# Reading an antibody interface, one replacement at a time

The starting design is an antibody Fv, a heavy and a light variable domain, set against a bacterial DUF4162 domain-containing protein.

Starting design: VH: QVQLQESGPGLVAPSQSLSITCTVSGFLLKDYMLNWVRQPPGKGLEWLGMINLYDNTYYNSALKSRLSISKDNSKSQVFLKMNSLHTDDTARYYCARQWGYYLLYWGQGTTLTVSS VL: DIVLTQSPASLSASVGETVTITCRASGNIGMRLAWYQQKQGKSPQLLVYSALILIDGVPSRFSGSGSGTQYSLKINSLQPEDFGSYYCQHEEDNIFTFGGGTKLEIK

Target: MDEADRCSRVGLMYQGQMLLQETPKNIRDLVPGDMIEIVPDDRLAAEKVLEDIPGVIEIQNYGERLHVIVDSGNQRIKKIKKSLRKNGLKIQDINITSPKMEEAFIHLIQDKIKGSSSELPGEEDKSGS

Folding the sequences together gives this model.
């Protein structure tokens, strides 16, 4: 809680630079909303459906599962279920969960890329597949 | 594009009741959570309350007995009602659309003056 | 019931100066803190979220820091458009709380 908490700080590195140094608890708090973990039968199809759902802030792909940052887990979980099922997708598992270090790190990296994208004046065509 | 616009009576007498309307466009009201925030002249922001997707409401505990928030999704309107007005309720009233744990989209606000 | 206390309540500064505004929480709120900028006569605008992260389009001369109960917003090399009021905010269990604000005036 005092010296011990400070000794447990971790550094988050990206492309050789220290982005921040904080406790794991504080790093997880960087996620701006609630996290929903979804295990669908077709991740690519589910991701496309989720991109259109109101209140979705970010979608992270983790192998067989998706981690979705939303404004409110309790309010969105039923709407997400309904939308996925309406599009013919089966849901093997869906839960409101706490963000982990990986989700916070990915969010921070995505934010840093956006914040420093002024160093990339030629936005290359991302639709090139 | 997300837009919120507040409208209200402008001037009301003490002890009367007030209704301020937030009209939204660029999104479906039923799909988002809306908050009310006020700001007395020369003073800071004071959160008043919010209404969620399921019409559940949460209020500033100091004002809860006088506040009511409701909405009409078909008209894209959120309503703030306040009873038993005092001169201290003179303020600019904002509606805001929630983003995560924060308020990203704000209306321009509308001024309410409570005066004899 | 979290209370946010900002300091100073007001300050005067010149263009090019660096200023720091603070926000203190009555209890541990982790990193769930935002900073808003309100220019005179305008609506508030979200500037920083999660204590540290700038909203897209916010100049890099702004930086947020802190965790737990103590937070700061630093503005390096003030520009004319930076003058106005600044508010911190926390949310917990559907309840929003704002700090009292800091008015930054041009000297």
């Amino acid at each position: 809680m005092d010296e011990a908490d400070r000794c447990s700080r971790v550094g988050l590195m990206y492309q050789g630079q220290m982005l921040l140094q904080e406790t794991p608890k504080n790093i997880r708090d960087l996620v701006p909303g609630d996290m929903i973990e979804i295990v669908p039968d077709d991740r690519l199809a589910a991701e496309k459906v989720l991109e259109d759902i109101p209140g979705v802030i970010e979608i992270q792909n983790y192998g067989e599962r998706l981690h979705v940052i939303v404004d409110s887990g309790n309010q969105r979980i039923k709407k997400i279920k309904k939308s996925l099922r309406k599009n013919g997708l089966k849901i093997q598992d869906i839960n409101i969960t706490s963000p982990k270090m990986e989700e916070a790190f990915i969010h921070l990296i995505q934010d840093k890329i956006k914040g420093s994208s002024s160093e990339l004046p030629g936005e290359e065509d991302k639709s090139g597949s | 594009q997300v837009q919120l616009q507040e409208s209200g009576p402008g001037l009301v007498a003490p002890s009367q009741s007030l209704s301020i309307t937030c009209t939204v466009s660029g999104f479906l009201l039923k799909d988002y959570m809306l908050n009310w925030v006020r700001q007395p002249p020369g003073k800071g922001l004071e959160w008043l309350g919010m209404i969620n997707l399921y019409d559940n409401t949460y209020y500033n505990s100091a004002l809860k007995s006088r506040l009511s928030i409701s909405k009409d999704n078909s008209k894209s309107q959120v309503f703030l009602k306040m009873n038993s007005l005092h001169t201290d309720d003179t303020a600019r009233y904002y509606c805001a659309r929630q983003w995560g744990y924060y308020l990203l989209y704000w209306g321009q606000g509308t001024t309410l003056t409570v005066s004899s | 019931d979290i209370v946010l206390t900002q300091s100073p309540a007001s300050l005067s500064a010149s263009v090019g100066e660096t200023v720091t505004i603070t926000c203190r929480a009555s209890g541990n709120i982790g990193m769930r803190l935002a900073w808003y900028q309100q220019k005179q006569g305008k609506s508030p605008q979200l500037l920083v979220y999660s204590a540290l992260i700038l909203i897209d389009g916010v100049p890099s001369r702004f930086s947020g820091s802190g965790s737990g109960t103590q937070y700061s917003l630093k503005i390096n090399s003030l520009q004319p458009e930076d003058f106005g009021s600044y508010y911190c905010q926390h949310e917990e269990d559907n309840i929003f709380t704002f700090g009292g604000g800091t008015k930054l005036e041009i000297k």

All structures and effects on binding described here come from computational prediction, not laboratory measurement. Numbering runs sequentially along each chain rather than following an antibody scheme.

The heavy chain's CDR-H3 loop lies on the target's Pro32, Gly33 and Asp34, while CDR-H1 and CDR-H2 cover target Pro54 and the stretch from Asp71 to Lys79. The light chain meets target helices at Asn26, Asp29 and Leu30, and from His107 to Lys114. Each variant is made from, and compared with, the running best, initially this design.

## 1. Heavy tyrosine 102 to isoleucine

Q: Heavy Tyr102, in CDR-H3, rests on target Pro32. How does isoleucine here affect the bound state?

A: The bound state is predicted to be destabilised. The pose shifts, Ile102 only grazes target Ile113, and heavy Trp99 leaves Pro32. Aromatic rings stack well on proline, so the tyrosine probably helps position the loop.

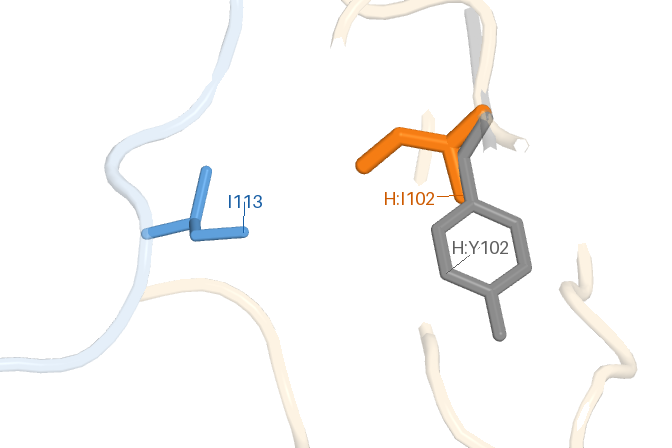
Heavy tyrosine 102 (gray) to isoleucine (orange) near target Ile113 (blue), with the old binder laid onto the new pose. Throughout, dashed lines are the polar contacts of just the one model drawn; the text counts only contacts that most of the models share.

## 2. Heavy tyrosine 102 to methionine

Q: Methionine offers a flexible alternative to the same ring on target Pro32. Is this variant worth pursuing for binding?

A: No, it is predicted to bind worse. Met102 hardly reaches Pro32, which also loses its packing with heavy Trp99 and its backbone hydrogen bond with heavy Tyr101. Greasiness alone apparently cannot replace the ring.

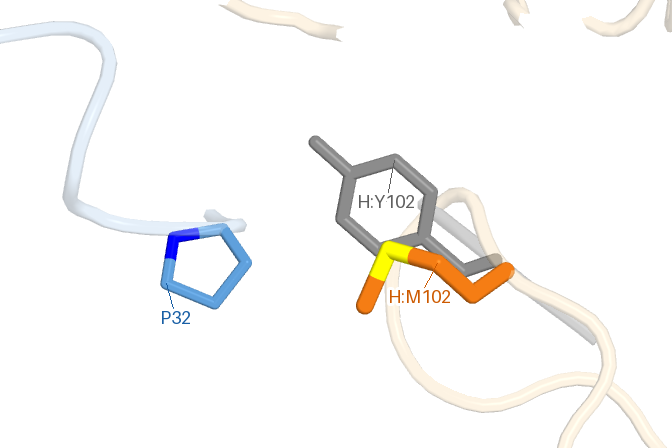
Heavy tyrosine 102 to methionine, with target Pro32.

## 3. Heavy leucine 53 to tyrosine

Q: Heavy Leu53, in CDR-H2, lies against target Gln75, Arg76 and Lys79, and its backbone hydrogen-bonds to Gln75. Does the tyrosine variant retain less affinity than the running best?

A: Yes, it is expected to retain less. Tyr53 adds a hydrogen bond to target Asp71 but gives up the backbone bond and the Lys79 contact. The larger ring may disturb the loop's seat on this helix.

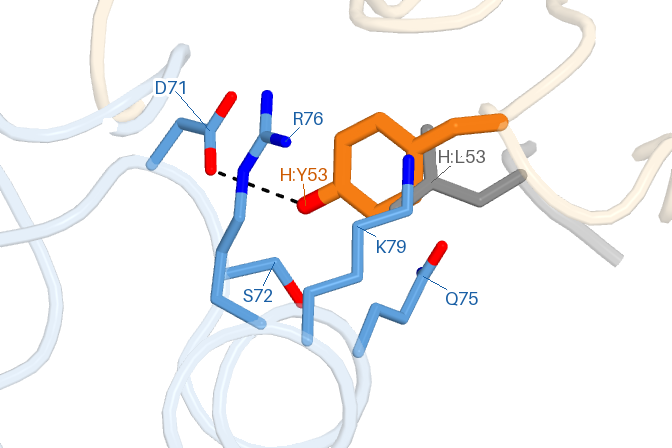
Heavy leucine 53 to tyrosine, with target Asp71, Gln75, Arg76 and Lys79.

## 4. Light aspartate 56 to arginine

Q: Light Asp56, in CDR-L2, touches target Lys114 and sits near the similarly charged target Asp111. Does arginine tighten or loosen the complex?

A: It tightens the modelled complex, and this variant becomes the running best. Arg56 only brushes target Lys114 and Gly115, so new packing explains little. Relief of repulsion from Asp111 may contribute in this setting.

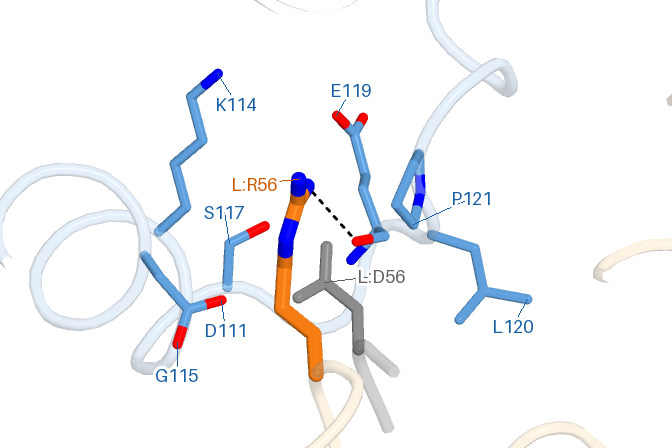
Light aspartate 56 to arginine, with target Asp111, Lys114 and Gly115.

## 5. Light arginine 32 to phenylalanine

Q: Light Arg32, in CDR-L1, makes only glancing contact with target Asp29. Is phenylalanine tolerated without loss of affinity?

A: No, predicted affinity falls sharply, and the model cannot place the antibody reliably. That leaves no contacts to interpret, but a positive charge near Asp29 may matter even without close packing.

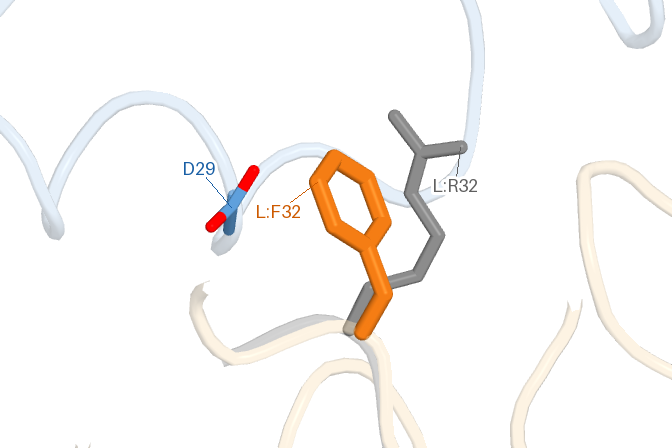
Light arginine 32 to phenylalanine near target Asp29, with the variant laid onto the earlier design's pose.

## 6. Heavy glycine 100 to histidine

Q: Heavy Gly100, in CDR-H3, skims target Pro32, Gly33, Ile57 and Asp71. Is histidine a gain-of-affinity replacement?

A: No, it greatly reduces predicted affinity. His100 does press against Pro32, Gly33 and Asp71, but heavy Met33 leaves Asp71, and heavy Leu53 loses its hold on target Arg76 and its backbone bond to target Gln75. The added bulk probably pries neighbouring loops away.

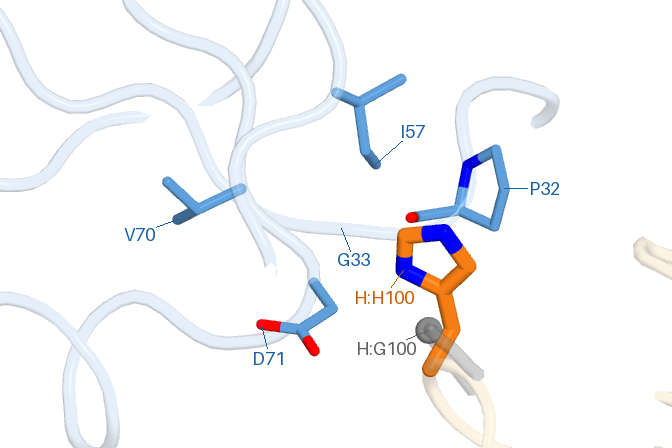
Heavy glycine 100 to histidine, with target Pro32, Gly33, Ile57 and Asp71.

## 7. Heavy tyrosine 105 to isoleucine

Q: Heavy Tyr105, at the end of CDR-H3, has no lasting contact with the target. How would you characterise the impact of isoleucine on the bound state?

A: The computed bound state is essentially unaltered. Ile105 finds no stable partner either, which likely explains the indifference. Tyrosine stays.

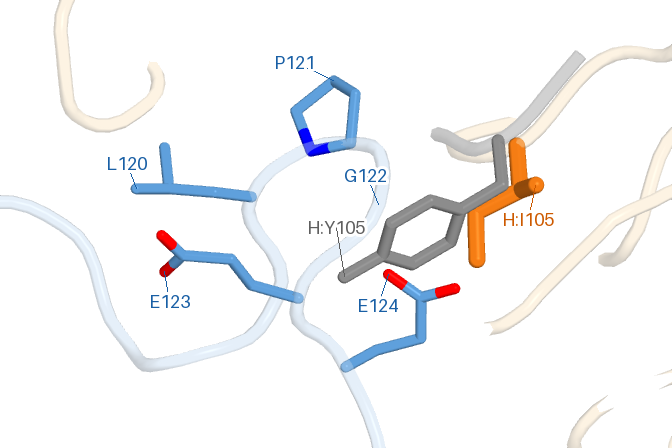
Heavy tyrosine 105 to isoleucine, with target Leu120 through Glu124.

## 8. Light methionine 31 to tyrosine

Q: Light Met31, in CDR-L1, now nestles against target Asn26 and Leu30, its backbone hydrogen-bonded to target Asp29. Is the tyrosine variant worth pursuing?

A: No, the model has it binding worse. Tyr31 touches all three and hydrogen-bonds to target Glu22, but the backbone bond disappears. Light Leu52 and Ile53 also slip off target Leu20 and Leu30, respectively. A rigid ring may fit less comfortably than methionine.

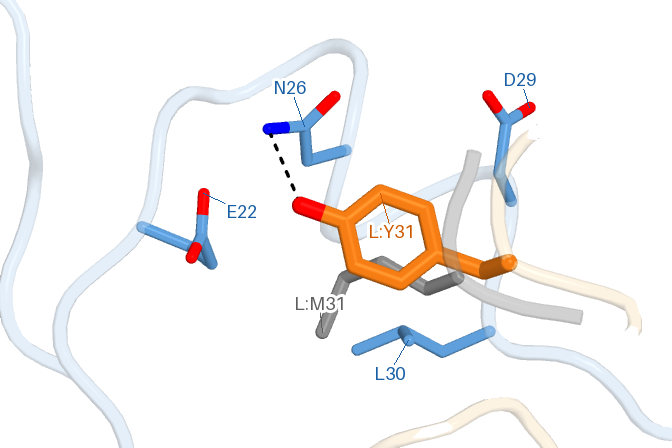
Light methionine 31 to tyrosine, with target Glu22, Asn26, Asp29 and Leu30.

## 9. Light methionine 31 to valine

Q: Valine puts a short, branched side chain where Met31 meets target Asn26, Asp29 and Leu30. Does this variant retain less affinity than the running best?

A: Yes, the prediction is that it retains less. Val31 reaches the same residues, yet its backbone bond to Asp29 is missing, as is the bond from light Ser50 to Asp29's backbone. Methionine's length and flexibility may let both form.

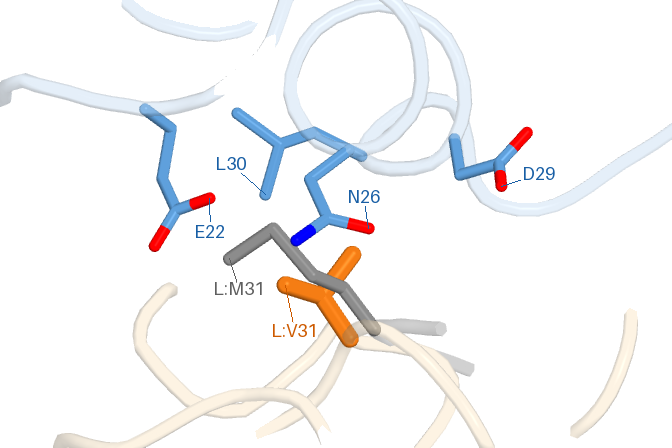
Light methionine 31 to valine, with target Asn26, Asp29 and Leu30.

## 10. Heavy tyrosine 54 to arginine

Q: Heavy Tyr54, in CDR-H2, lies on target Gln75 and hydrogen-bonds to its backbone. In the computational model, does arginine tighten or loosen the complex?

A: It loosens the modelled complex severely, and no dependable pose emerges. Plausibly, losing the ring removes an anchor while adding positive charge beside target Lys78 and Lys79.

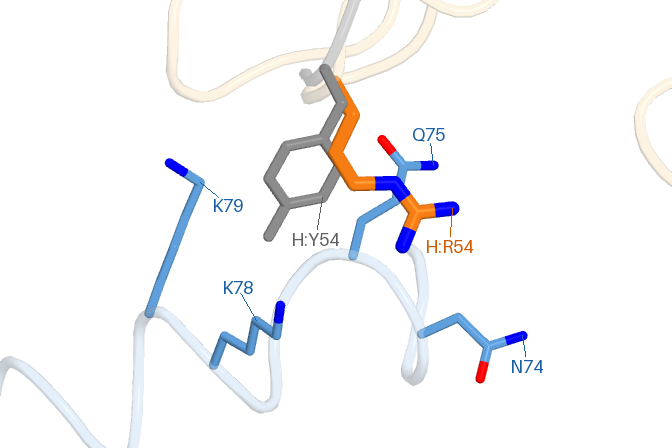
Heavy tyrosine 54 to arginine near target Gln75, Lys78 and Lys79, with the variant laid onto the earlier design's pose.

## 11. Light methionine 31 to asparagine

Q: Asparagine brings a polar side chain to Met31's place beside target Asn26, Asp29 and Leu30. Is it tolerated without loss of affinity?

A: No, much predicted affinity is lost. Asn31 keeps only the Asn26 contact, and light Ser50 again loses its bond to Asp29. Unlike tyrosine and valine, asparagine abandons Leu30, which may explain the steeper cost.

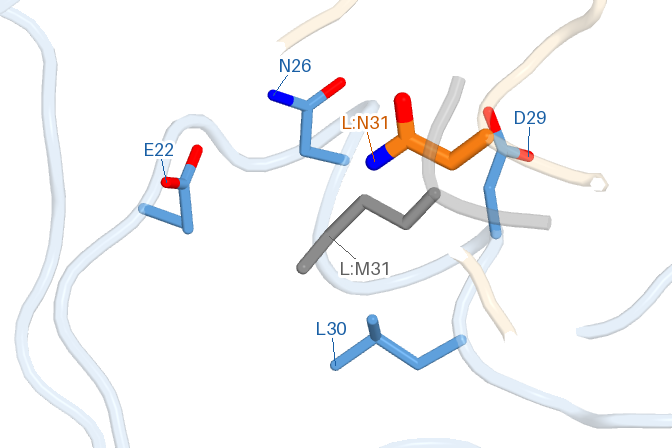
Light methionine 31 to asparagine, with target Asn26, Asp29 and Leu30.

## 12. Heavy tyrosine 101 to lysine

Q: Heavy Tyr101, in CDR-H3, covers target Pro32 and Gly33, pairs backbones with Pro32, and hydrogen-bonds to Gly33 and Asp34. Is lysine a gain-of-affinity replacement?

A: Yes, predicted affinity improves, and Lys101 joins light Arg56 in the running best. It preserves the backbone pairing and Gly33 packing, forms a salt bridge with target Asp34, and hydrogen-bonds to target Asp71's backbone. The matched charge probably outweighs the lost ring and heavy Met33's departure from target Gln75.

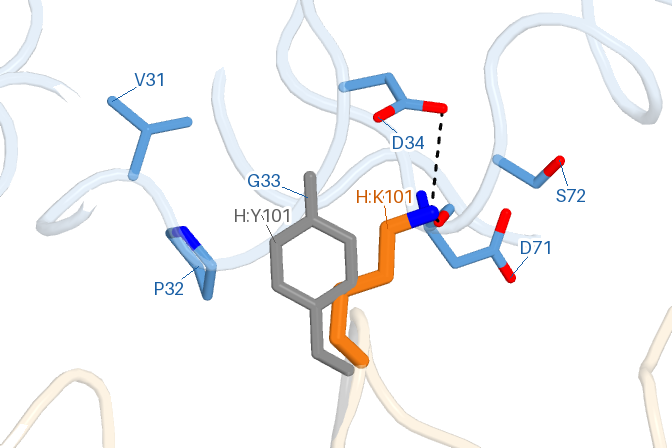
Heavy tyrosine 101 to lysine, with target Pro32, Gly33, Asp34 and Asp71.

## 13. Light tyrosine 49 to leucine

Q: Light Tyr49, a framework residue, leans on target Pro32 and His107 and hydrogen-bonds to the histidine. What does leucine do to the bound state?

A: The bound state is strongly destabilised in the prediction. Leu49 scarcely meets Pro32 and loses His107, while light Arg32 and Ser50 lose contacts with target Asp29. Tyrosine's reach and hydroxyl seem to brace the surrounding light-chain interface.

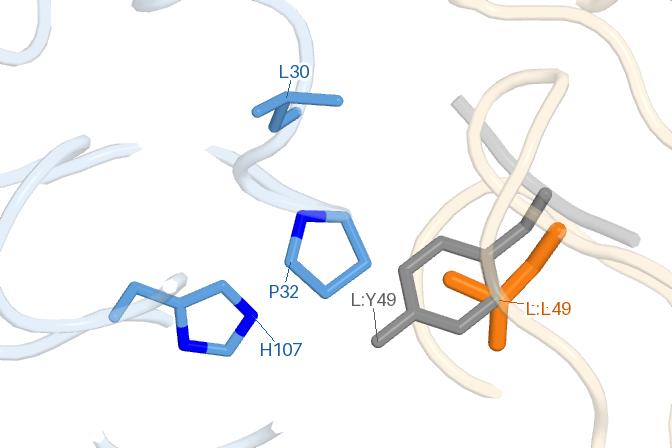
Light tyrosine 49 to leucine, with target Leu30, Pro32 and His107.

## 14. Heavy glutamine 98 to leucine

Q: Heavy Gln98, near the base of CDR-H3, makes no consistent target contact. Is the leucine variant worth pursuing for binding?

A: Yes, it is predicted to bind better and becomes the running best. Leu98 also stays clear of the target, though heavy Met33 regains target Gln75. The contacts explain little; leucine may support the loop from within.

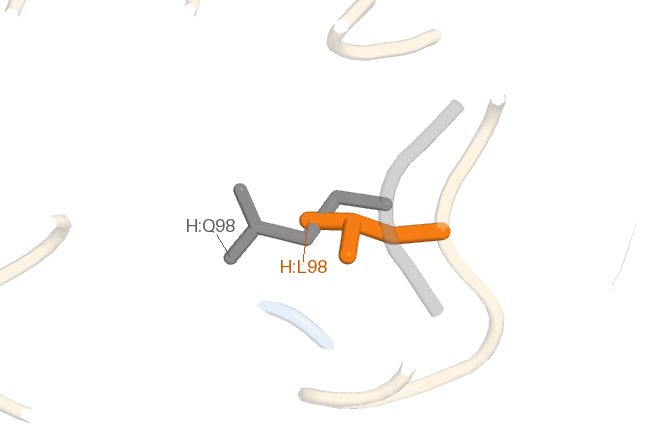
Heavy glutamine 98 to leucine, with no target residue close enough to draw.

## 15. Heavy leucine 53 to aspartate

Q: Heavy Leu53 currently packs against target Gln75 and Arg76, keeping its backbone bond to Gln75. Does the aspartate variant retain less affinity than the running best?

A: Yes, its computed affinity is lower. Asp53 forms salt bridges with target Arg76 and Lys79 but surrenders the packing and backbone bond. Tyrosine also broke that bond, suggesting that leucine's fit matters more than added polar contacts.

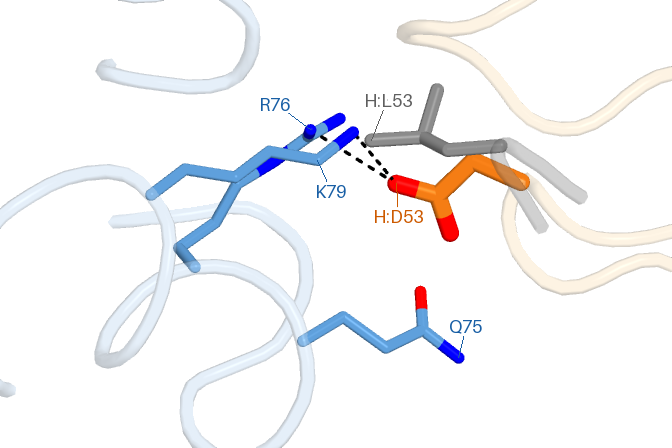
Heavy leucine 53 to aspartate, with target Gln75, Arg76 and Lys79.

## 16. Light arginine 56 to aspartate

Q: Light Arg56 now touches target Glu119, Pro121 and the similarly charged Lys114, and hydrogen-bonds to Glu119's backbone. Does restoring aspartate tighten or loosen the complex?

A: Neither; the modelled complex is about as tight, so arginine stays. Asp56 forms a salt bridge with Lys114 but again sits near target Asp111, and heavy Trp99, Leu104 and Tyr105 lose contacts with Pro121. These effects may cancel. Arginine's earlier advantage seems to depend on the surrounding design.

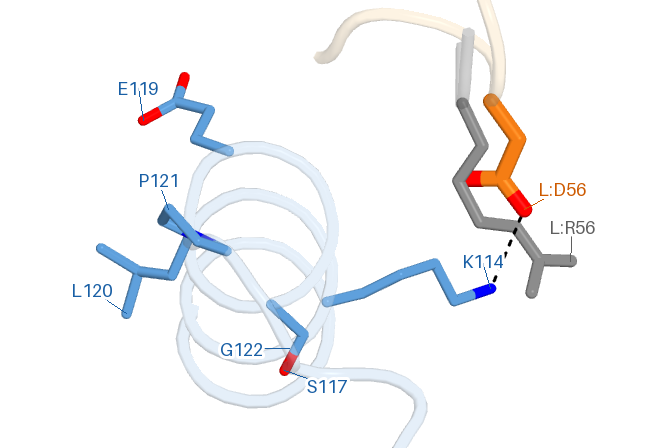
Light arginine 56 to aspartate, with target Lys114, Glu119 and Pro121.

## 17. Heavy leucine 28 to phenylalanine

Q: Heavy Leu28, in CDR-H1, touches Ser127 in the target's tail. Is phenylalanine tolerated without loss of affinity?

A: Yes, with predicted affinity about unchanged. Phe28 makes the same contact, probably too peripheral to reward a larger side chain. Leucine stays.

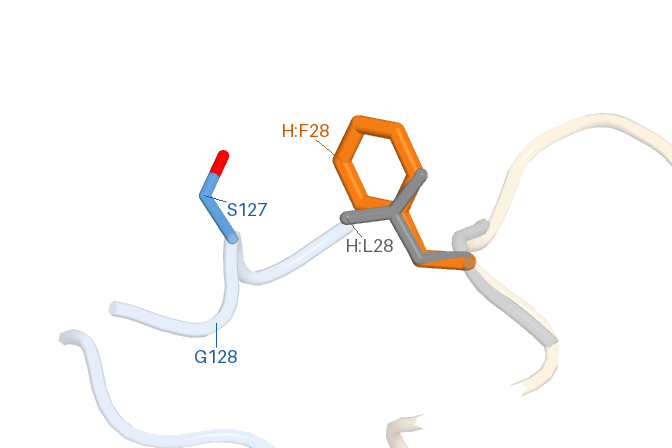
Heavy leucine 28 to phenylalanine, with target Ser127 and Gly128.

## What this target wants from a binder

The best design comes from variant 14. It combines light aspartate 56 to arginine, heavy tyrosine 101 to lysine and heavy glutamine 98 to leucine. It is predicted to bind far better than the start, with a confidently modelled interface.

Final design: VH: QVQLQESGPGLVAPSQSLSITCTVSGFLLKDYMLNWVRQPPGKGLEWLGMINLYDNTYYNSALKSRLSISKDNSKSQVFLKMNSLHTDDTARYYCARLWGKYLLYWGQGTTLTVSS VL: DIVLTQSPASLSASVGETVTITCRASGNIGMRLAWYQQKQGKSPQLLVYSALILIRGVPSRFSGSGSGTQYSLKINSLQPEDFGSYYCQHEEDNIFTFGGGTKLEIK

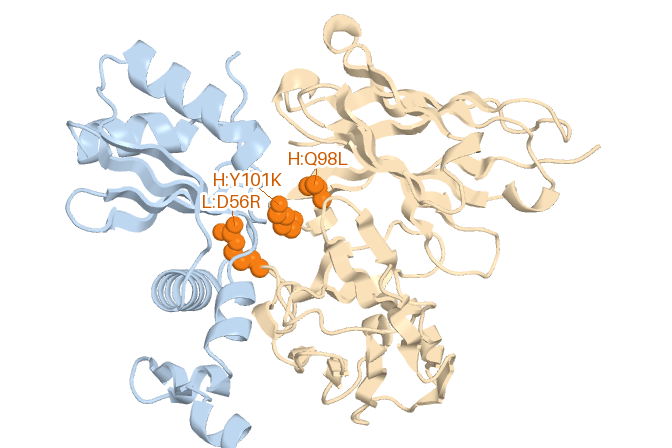
The whole final complex, with the target pale blue, the binder pale orange, and side chains that differ from the start as orange spheres.

Around target Pro32, the predictions favor aromatic rings at heavy Tyr102 and light Tyr49, the latter also bonding to target His107, and minimal bulk at heavy Gly100. They favor positive charges facing the target's aspartates: heavy Lys101 at Asp34 and light Arg32 at Asp29.

On the target helices, they favor heavy Leu53 and Tyr54 against Gln75, and the flexible, nonpolar light Met31 against Asn26 and Leu30. Behind the interface, leucine is preferred to glutamine at heavy 98. Heavy 28 and 105 accepted the replacements tried, and light 56 accepts either charge in the final setting.

The predictions argue against stripping the rings at heavy 54, heavy 102 or light 49, crowding heavy 100, or putting a short polar residue at light 31. They also warn against trading a backbone hydrogen bond and snug packing for a new side-chain hydrogen bond or salt bridge.